Side-chain swaps in a minibinder against FtsK

The target was the FtsK domain of the DNA translocase FtsK from Pseudomonas aeruginosa.

Target sequence: GRPIITDLAKMPHLLVAGTTGSGKSVGVNAMLLSILFKSTPSEARLIMIDPKMLELSIYEGIPHLLCPVVTDMKEAANALRWSVAEMERRYRLMAAMGVRNLAGFNRKVKDAEEAGTPLTDPLFRRESPDDEPPQLSTLPTIVVVVDEFADMMMIVGKKVEELIARIAQKARAAGIHLILATQRPSVDVITGLIKANIPTRIAFQVSSKIDSR

Starting binder sequence: SLVEEVREKLEDLLEKIEDNAEYLEALLAKRQGGNPADGKAIIRVVIRIVKNSAEEIPEAALEIHMFFEDLVQDFLKKQLQ

The two are predicted to dock like this:
């Protein structure tokens, strides 16, 4: 079978909403397990943000994690900033290599390796005459998973919203994807900016008290 | 009821995974570059998710259970073929 990462390229960002017992957790876990079974760490990496330490901590120790499961809000914001910086770095690499997306970048790198003429990092700047550019490697798809987005929105607020919007607008070509989950799909959490930038949304059984405007 | 049927199927799947854990761990380790710890870590997560789904989220749709079962079975078939 094909890796789930290829299917994510068709739906680059996903918002998953649902109350306790609604199937949200099973759905998120099913997607993550698909990644683990279908992808090596060289093909896919994960950043997991779990502010409540309830749903994603079980993934601690898997080889696909870029960092330990993030539970602190400052570290969560830093992980998002890192994701934006990596997105921008990947865009610079793609521009330098004359490719339009990560798949094209990886194919070019892989083809050159197979031809015996491996490519070197075009962004490398010498600091001394003896410095040599490092060889390029393929880059993994990165999936950033937030188990309870409401906590980040309530505590950090506008900064998180801005970072999410930046990723959602441009990260697809760079192979960076969002899975945002929440048990509190209110207008304060799923704002207009988020709705505008993450059009693919899955809602599990929602109680009559849930405001989904 | 459908919830009870799903719970029973998840428990059967859990038993199958546990009975084949060392084999599955080795297959995943080989795919992940040969590190046995990586295969163990992934199977540990699978076992916890299936177990939690059977105990804590019994309302899981039958479709999601079938997804877990297909994923594991397809992986086993590919490695044995």
């Amino acid at each position: 079978g094909r890796p789930i990462i290829t299917d994510l390229a068709k739906m680059p960002h996903l918002l998953v909403a649902g109350t306790t017992g609604s199937g949200k957790s099973v759905g998120v876990n099913a997607m993550l397990l698909s990644i683990l079974f279908k992808s090596t760490p060289s093909e896919a990496r994960l950043i997991m943000i779990d502010p409540k330490m309830l749903e994603l901590s079980i993934y601690e120790g898997i080889p696909h994690l870029l960092c330990p499961v993030v539970t602190d809000m400052k570290e969560a914001a830093n992980a998002l900033r890192w994701s934006v910086a990596e997105m921008e770095r990947r865009y610079r690499l793609m521009a330098a290599m004359g490719v339009r997306n990560l798949a094209g970048f990886n194919r070019k790198v892989k083809d050159a390796e197979e031809a015996g003429t491996p490519l070197t990092d075009p962004l490398f700047r010498r600091e001394s005459p003896d410095d040599e550019p490092p060889q390029l490697s393929t880059l993994p798809t990165i999936v950033v998973v937030v188990d309870e987005f409401a906590d980040m929105m309530m505590i950090v607020g506008k900064k998180v919203e801005e970072l999410i919007a930046r990723i959602a607008q441009k990260a697809r070509a760079a192979g960076i994807h969002l899975i945002l989950a929440t048990q509190r799909p209110s207008v304060d959490v799923i704002t207009g900016l988020i709705k505008a930038n993450i059009p693919t949304r899955i809602a599990f059984q929602v109680s009559s008290k849930i405001d989904s405007r | 009821s459908l919830v009870e049927e799903v719970r029973e199927k998840l428990e059967d799947l859990l038993e199958k995974i546990e009975d084949n854990a060392e084999y599955l761990e080795a297959l995943l380790a080989k795919r992940q570059g040969g590190n046995p710890a990586d295969g163990k870590a992934i199977i540990r997560v699978v076992i916890r998710i299936v177990k939690n789904s059977a105990e804590e989220i019994p309302e899981a749709a039958l479709e999601i259970h079938m997804f877990f079962e297909d994923l594991v079975q397809d992986f086993l078939k590919k490695q044995l073929q």

All structures and binding effects described here were predicted by computation, and none was measured.

Trial 1 made the swap V46→I in the binder's second helix, and predicted binding was weaker than for the starting design. Both side chains lay against target L33 and F37, so the extra carbon found no new partner. Elsewhere, binder R31 lost its hold on target K38, while binder P58 met the target loop at G21 to G23. Valine may already have filled the available space. The starting design remained the running best.

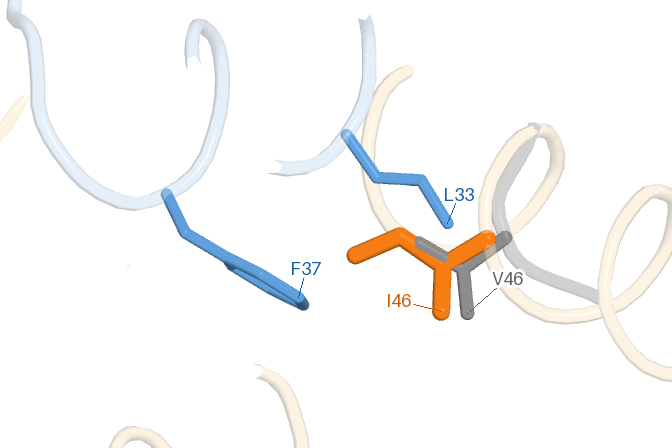
V46→I beside target L33 and F37, with the old side chain in gray, the new one in orange and target residues in blue. Only one of the repeated predictions is pictured each time, with dashes for its possible hydrogen bonds; the discussion ignores those that don't recur across predictions.

In trial 2, L71→F in the third helix was predicted to diminish binding slightly. Leucine had rested on target F37, and the ring reached S34 and K38 as well. However, binder R31 lost target K38 and binder V46 lost target L33, suggesting that the ring made room for itself at the expense of other contacts. Leucine stayed.

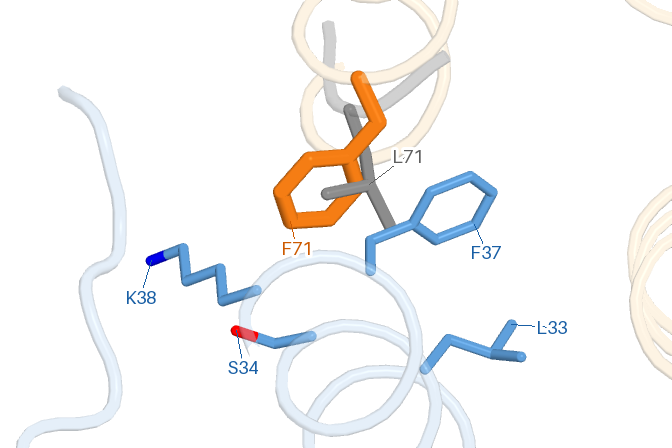
L71→F with target L33, S34, F37 and K38.

Trial 3, Q32→N in the first helix, left predicted binding about the same. The shorter amide still touched target P41. The binder shifted, and its R31 traded a hydrogen bond to the backbone of target K38 for bonds to L36 and S39, while its R44 lost one to target I58. These changes seemed to cancel, and the swap was not kept.

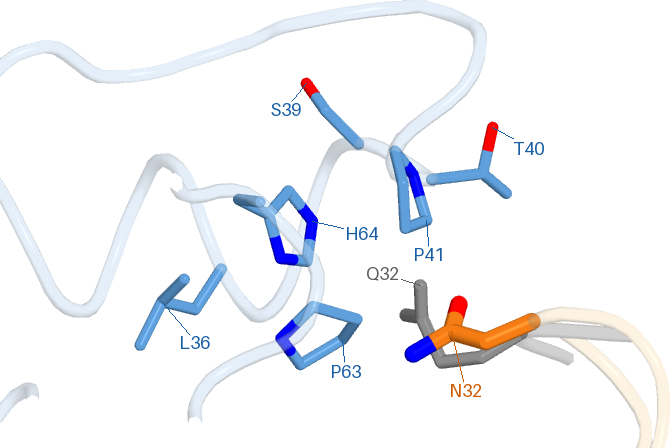
Q32→N near target T40, P41, P63 and H64.

Trial 4 tried R31→H at the neighboring position, and the variant was expected to bind about as well as the running best. Arginine had hydrogen-bonded to the backbone of target F37 and K38, whereas the shorter histidine simply leaned on T40. A new bond from binder Q32 to the backbone of target L36 may have compensated. Arginine was retained.

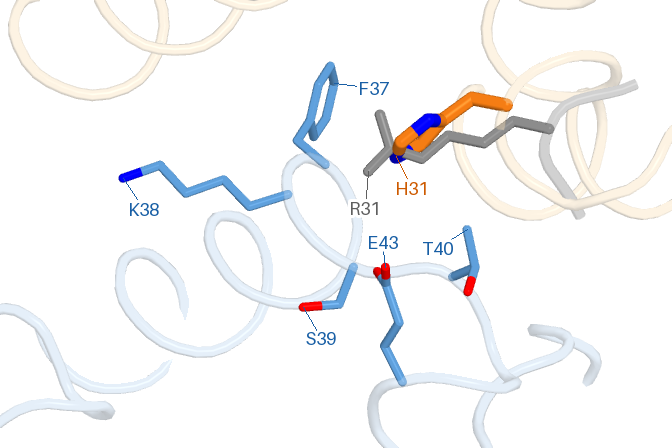
R31→H with target F37, K38, S39, T40 and E43.

Trial 5 combined D38→W + V45→L + F75→W across the second and third helices, and predicted binding was far weaker. The original residues had touched target P63, the I58 and Y59 pair, and F37, respectively. With all three enlarged, the binder could not be placed reliably on the target. Crowding was a plausible cause, but no single swap could be blamed, and all were discarded.

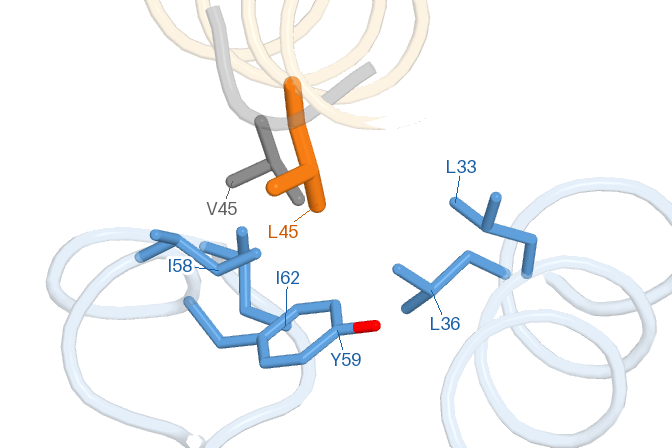
V45→L, one of the three swaps, among target L33, L36, I58, Y59 and I62.

In trial 6, I42→M in the second helix made little difference to predicted binding. Isoleucine had touched target P63, and the longer, flexible methionine also reached L36 and H64. The binder moved, however, taking its V46 off target L33 and its I49 off target N29 and I58, which perhaps offset the added reach. The running best was unchanged.

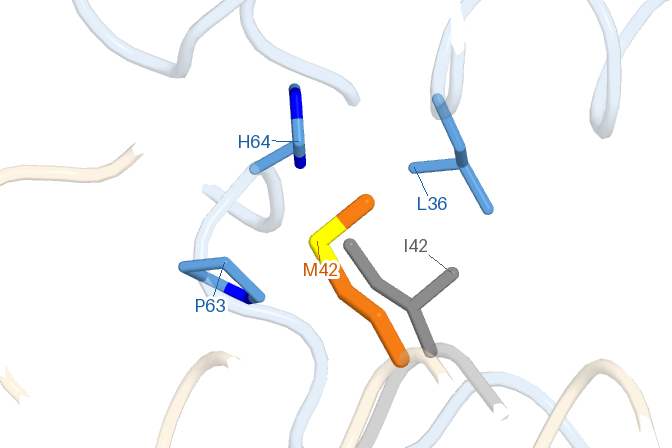
I42→M beside target L36, P63 and H64.

Trial 7 made I42→W at the same position, and this design was expected to be a stronger binder. Tryptophan left target P63 for L36 and F37, hydrophobic helix residues well suited to a broad ring. The binder also resettled, bringing its V45 onto target I62 and its I64 onto target G27, although its R31 lost target K38. Either the ring's own contacts or the new seating could have supplied the gain. This became the running best.

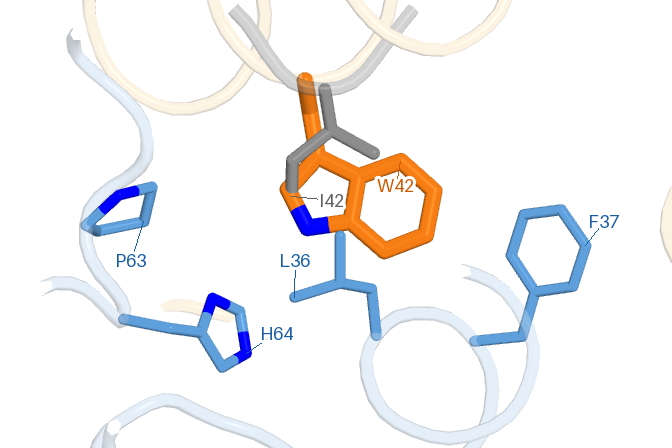
I42→W with target L36, F37, P63 and H64.

Trial 8, F68→L in the third helix, was predicted to boost binding. In the running best, phenylalanine had touched target V26, A30 and L33, and leucine kept only V26 and A30. The contacts alone did not explain the improvement, though a smaller aliphatic side chain may have fitted more comfortably against that target helix. L68 was carried forward alongside W42.

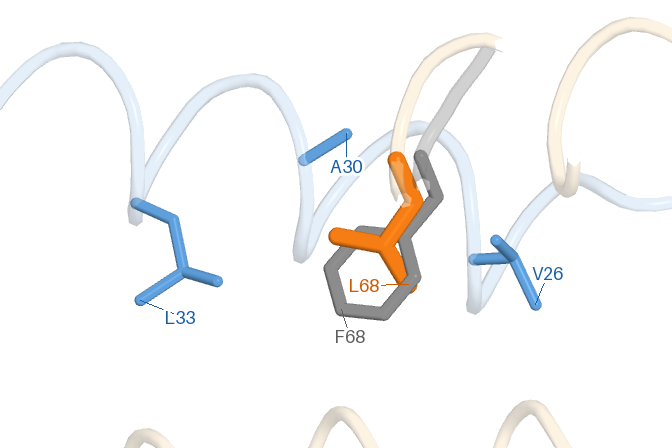
F68→L facing target V26, A30 and L33.

With R48→W in the second helix, trial 9 gave a design expected to be a far weaker binder. Arginine had lain against target I58, but no dependable placement emerged for the tryptophan variant. Arginine can bend its stem along a hydrophobic neighbor while leaving its charge in water, and a rigid, bulky ring may have had no comparable fit. The swap was dropped.

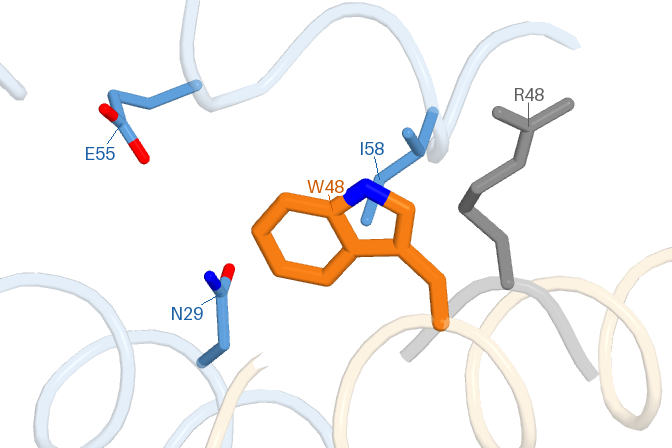
R48→W near target N29, E55 and I58.

Trial 10 introduced H65→F in the third helix, with essentially no change in predicted binding. Either ring rested on target V26, so the more hydrophobic one found no additional partner. Binder A60 and L71 picked up target I210 and P3, while binder P58 left target G21. Histidine stayed in the running best.

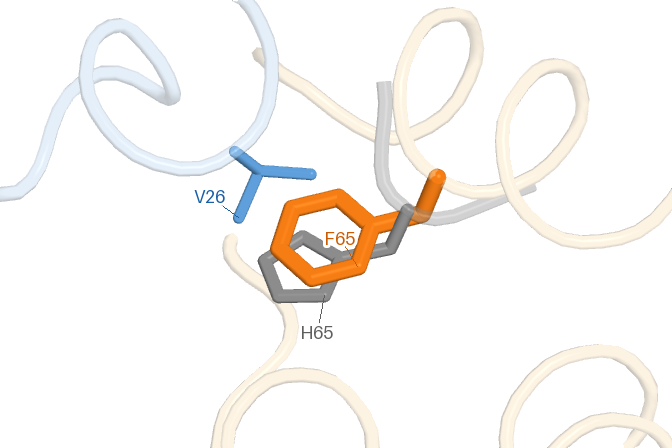
H65→F beside target V26.

Trial 11 joined Q32→F + I49→V + A60→E, and predicted binding was stronger. In the first helix, glutamine had touched target P41 and P63, and phenylalanine extended this to T40 and H64. Aromatic rings often sit well against proline and histidine. In the second helix, the smaller V49 kept target N29 and L33 but gave up I58 and Y59. Binder loop residue 60 only grazed target Q205 before and after. The wider coverage by F32 was an appealing explanation, but none of these swaps was tested alone. All three entered the running best.

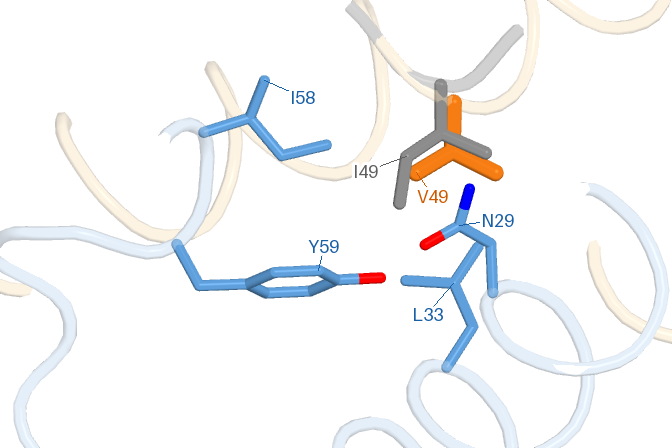
I49→V, one of the three swaps, with target N29, L33, I58 and Y59.

In trial 12, V45→I in the second helix was predicted to diminish binding. Valine had sat against target Y59 and I62, whereas isoleucine met I58 and Y59. Binder A41 also lost target I62, and binder I64 lost target V26. Even one added carbon may have disturbed how this helix lay on the target, so valine was kept.

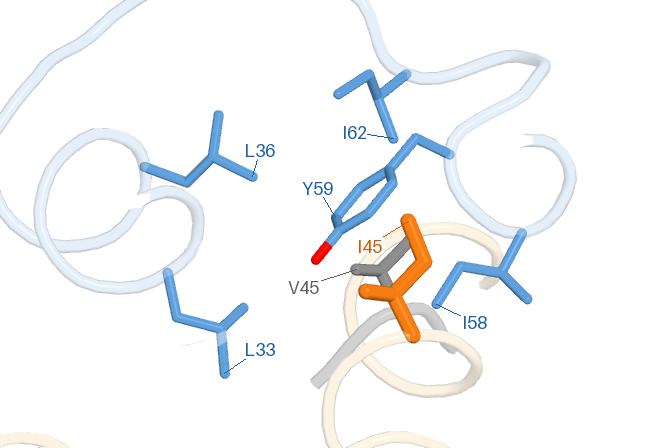
V45→I among target L33, L36, I58, Y59 and I62.

Trial 13 put F67→D into the third helix, and predicted binding held roughly level. Phenylalanine had contacted target I4 and A30, while aspartate touched P3 and hydrogen-bonded to the backbone of I4. Near the start of the target chain, a polar bond could apparently stand in for hydrophobic contact. The swap was not adopted.

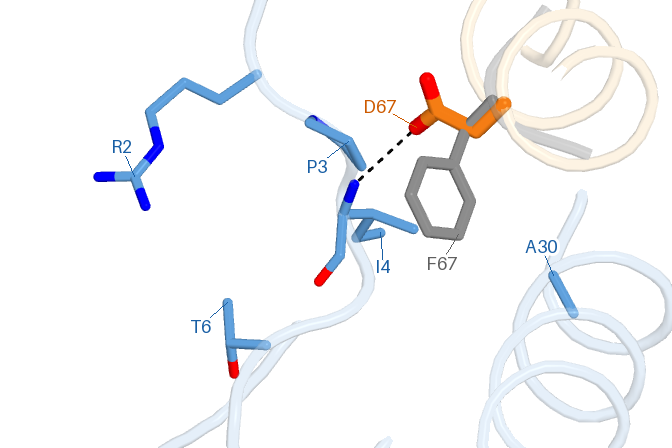
F67→D near target R2, P3, I4, T6 and A30.

Trial 14, F75→Y farther along that helix, was predicted neither to boost nor to diminish binding appreciably. Both rings lay on target F37, and the added hydroxyl made no hydrogen bond to the target. New contacts elsewhere, including a bond from the backbone of binder E63 to target K209, brought no clear benefit. Phenylalanine remained.

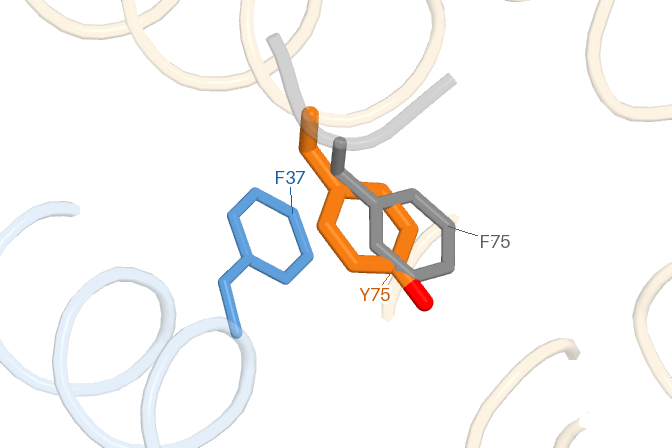
F75→Y beside target F37.

Trial 15 made W42→I, restoring the starting residue, and the result was expected to be a stronger binder. Tryptophan had covered target L36 and F37. Isoleucine now touched L36, I62 and P63, having reached only P63 in the starting design, and binder R31 regained its hydrogen bonds to the backbone of target F37 and K38. Since the opposite swap had helped in trial 7, the intervening swaps had probably changed what fitted here. A position can therefore be worth retesting once its surroundings change. This design became the running best.

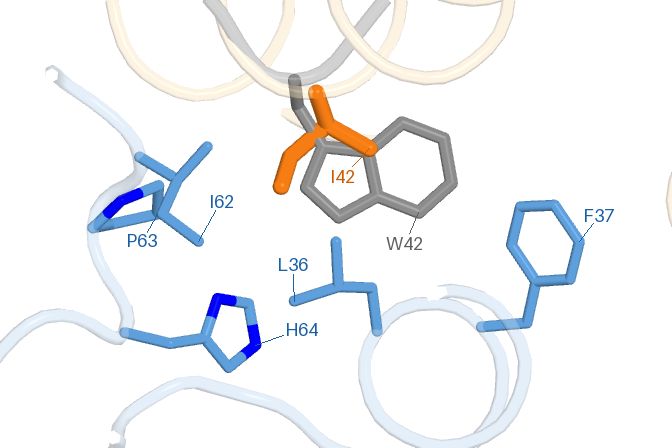
W42→I with target L36, F37, I62, P63 and H64.

In trial 16, A41→K + V46→L + H65→I, spanning the second and third helices, gave weaker predicted binding. Lysine kept alanine's contact with target I62 and added a hydrogen bond to the backbone of target E60. Leucine reached target L33 as well as F37, while I65 lost histidine's contact with target V26. The binder shifted, pulling its F32 off target T40 and its I42 off target L36 and I62. Enlarging V46 had also been unfavorable in trial 1, but here the effects could not be separated. None of the swaps was kept.

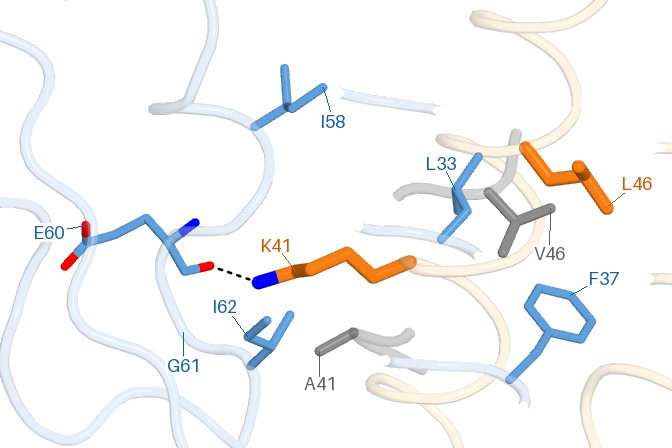
A41→K + V46→L, two of the three swaps, near target L33, F37, E60 and I62.

Trial 17 combined L28→M + P58→T + I64→V, and predicted binding was much the same. Binder position 28, in the first helix, had no consistent target partner with either residue, and loop position 58 only brushed target G21. In the third helix, valine kept target V26 and F204 but lost G23 and G27. New hydrogen bonds from binder E60 to target Q205 and from binder E63 to the backbone of target G1 may have balanced the loss. The running best stood.

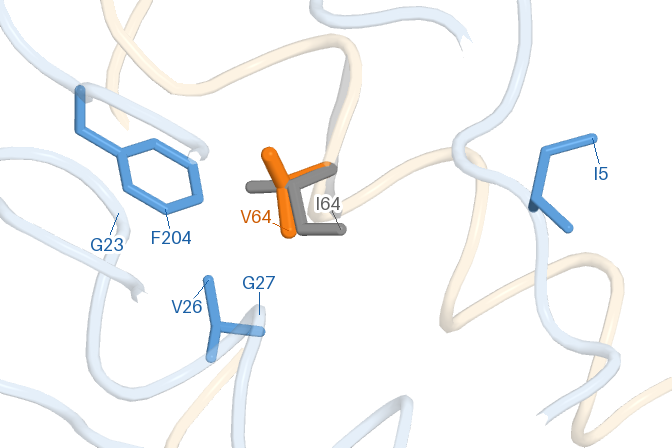
I64→V, one of the three swaps, with target I5, G23, V26, G27 and F204.

The best design overall came from trial 15. It differed from the start by Q32→F + I49→V + A60→E + F68→L and was expected to be a far stronger binder.

Final binder sequence: SLVEEVREKLEDLLEKIEDNAEYLEALLAKRFGGNPADGKAIIRVVIRVVKNSAEEIPEEALEIHMFLEDLVQDFLKKQLQ

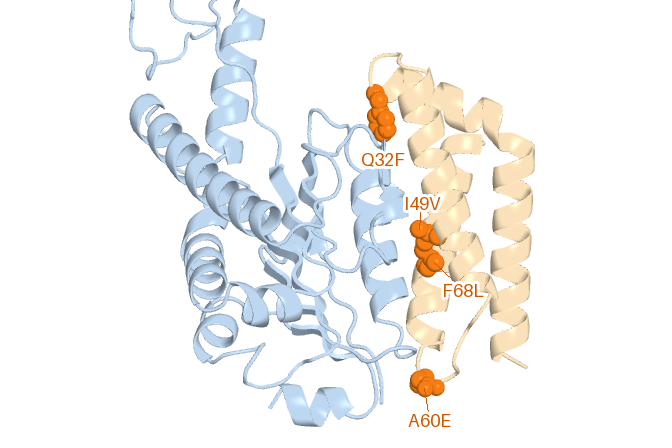
The whole final complex, with the target in pale blue, the binder in pale orange and side chains that differ from the start as orange spheres.

Against this target, the predictions favored a hydrophobic face built largely from modest aliphatic side chains. In the binder's second helix, I42, V45, V46 and V49 covered target L33, L36, F37, Y59, I62 and P63. In the third, I64, L68 and L71 followed the target helix from V26 to F37, with the ring of binder F75 also on F37. Binder F32, favored as part of a group of swaps, spread over the target loops at P41 and P63, while binder R31 and R44 supplied hydrogen bonds to the target backbone. Binder positions 31, 65, 67 and 75 tolerated the single swaps tried, and the preference at 42 depended on the rest of the design.

The main thing to avoid was extra bulk where the binder already met the target. The predictions favored valine over isoleucine at binder positions 45 and 46, leucine over phenylalanine at 68 and, slightly, at 71, and arginine over tryptophan at 48 by a wide margin. How well a side chain let the whole binder settle appeared to matter more than how many target residues it touched.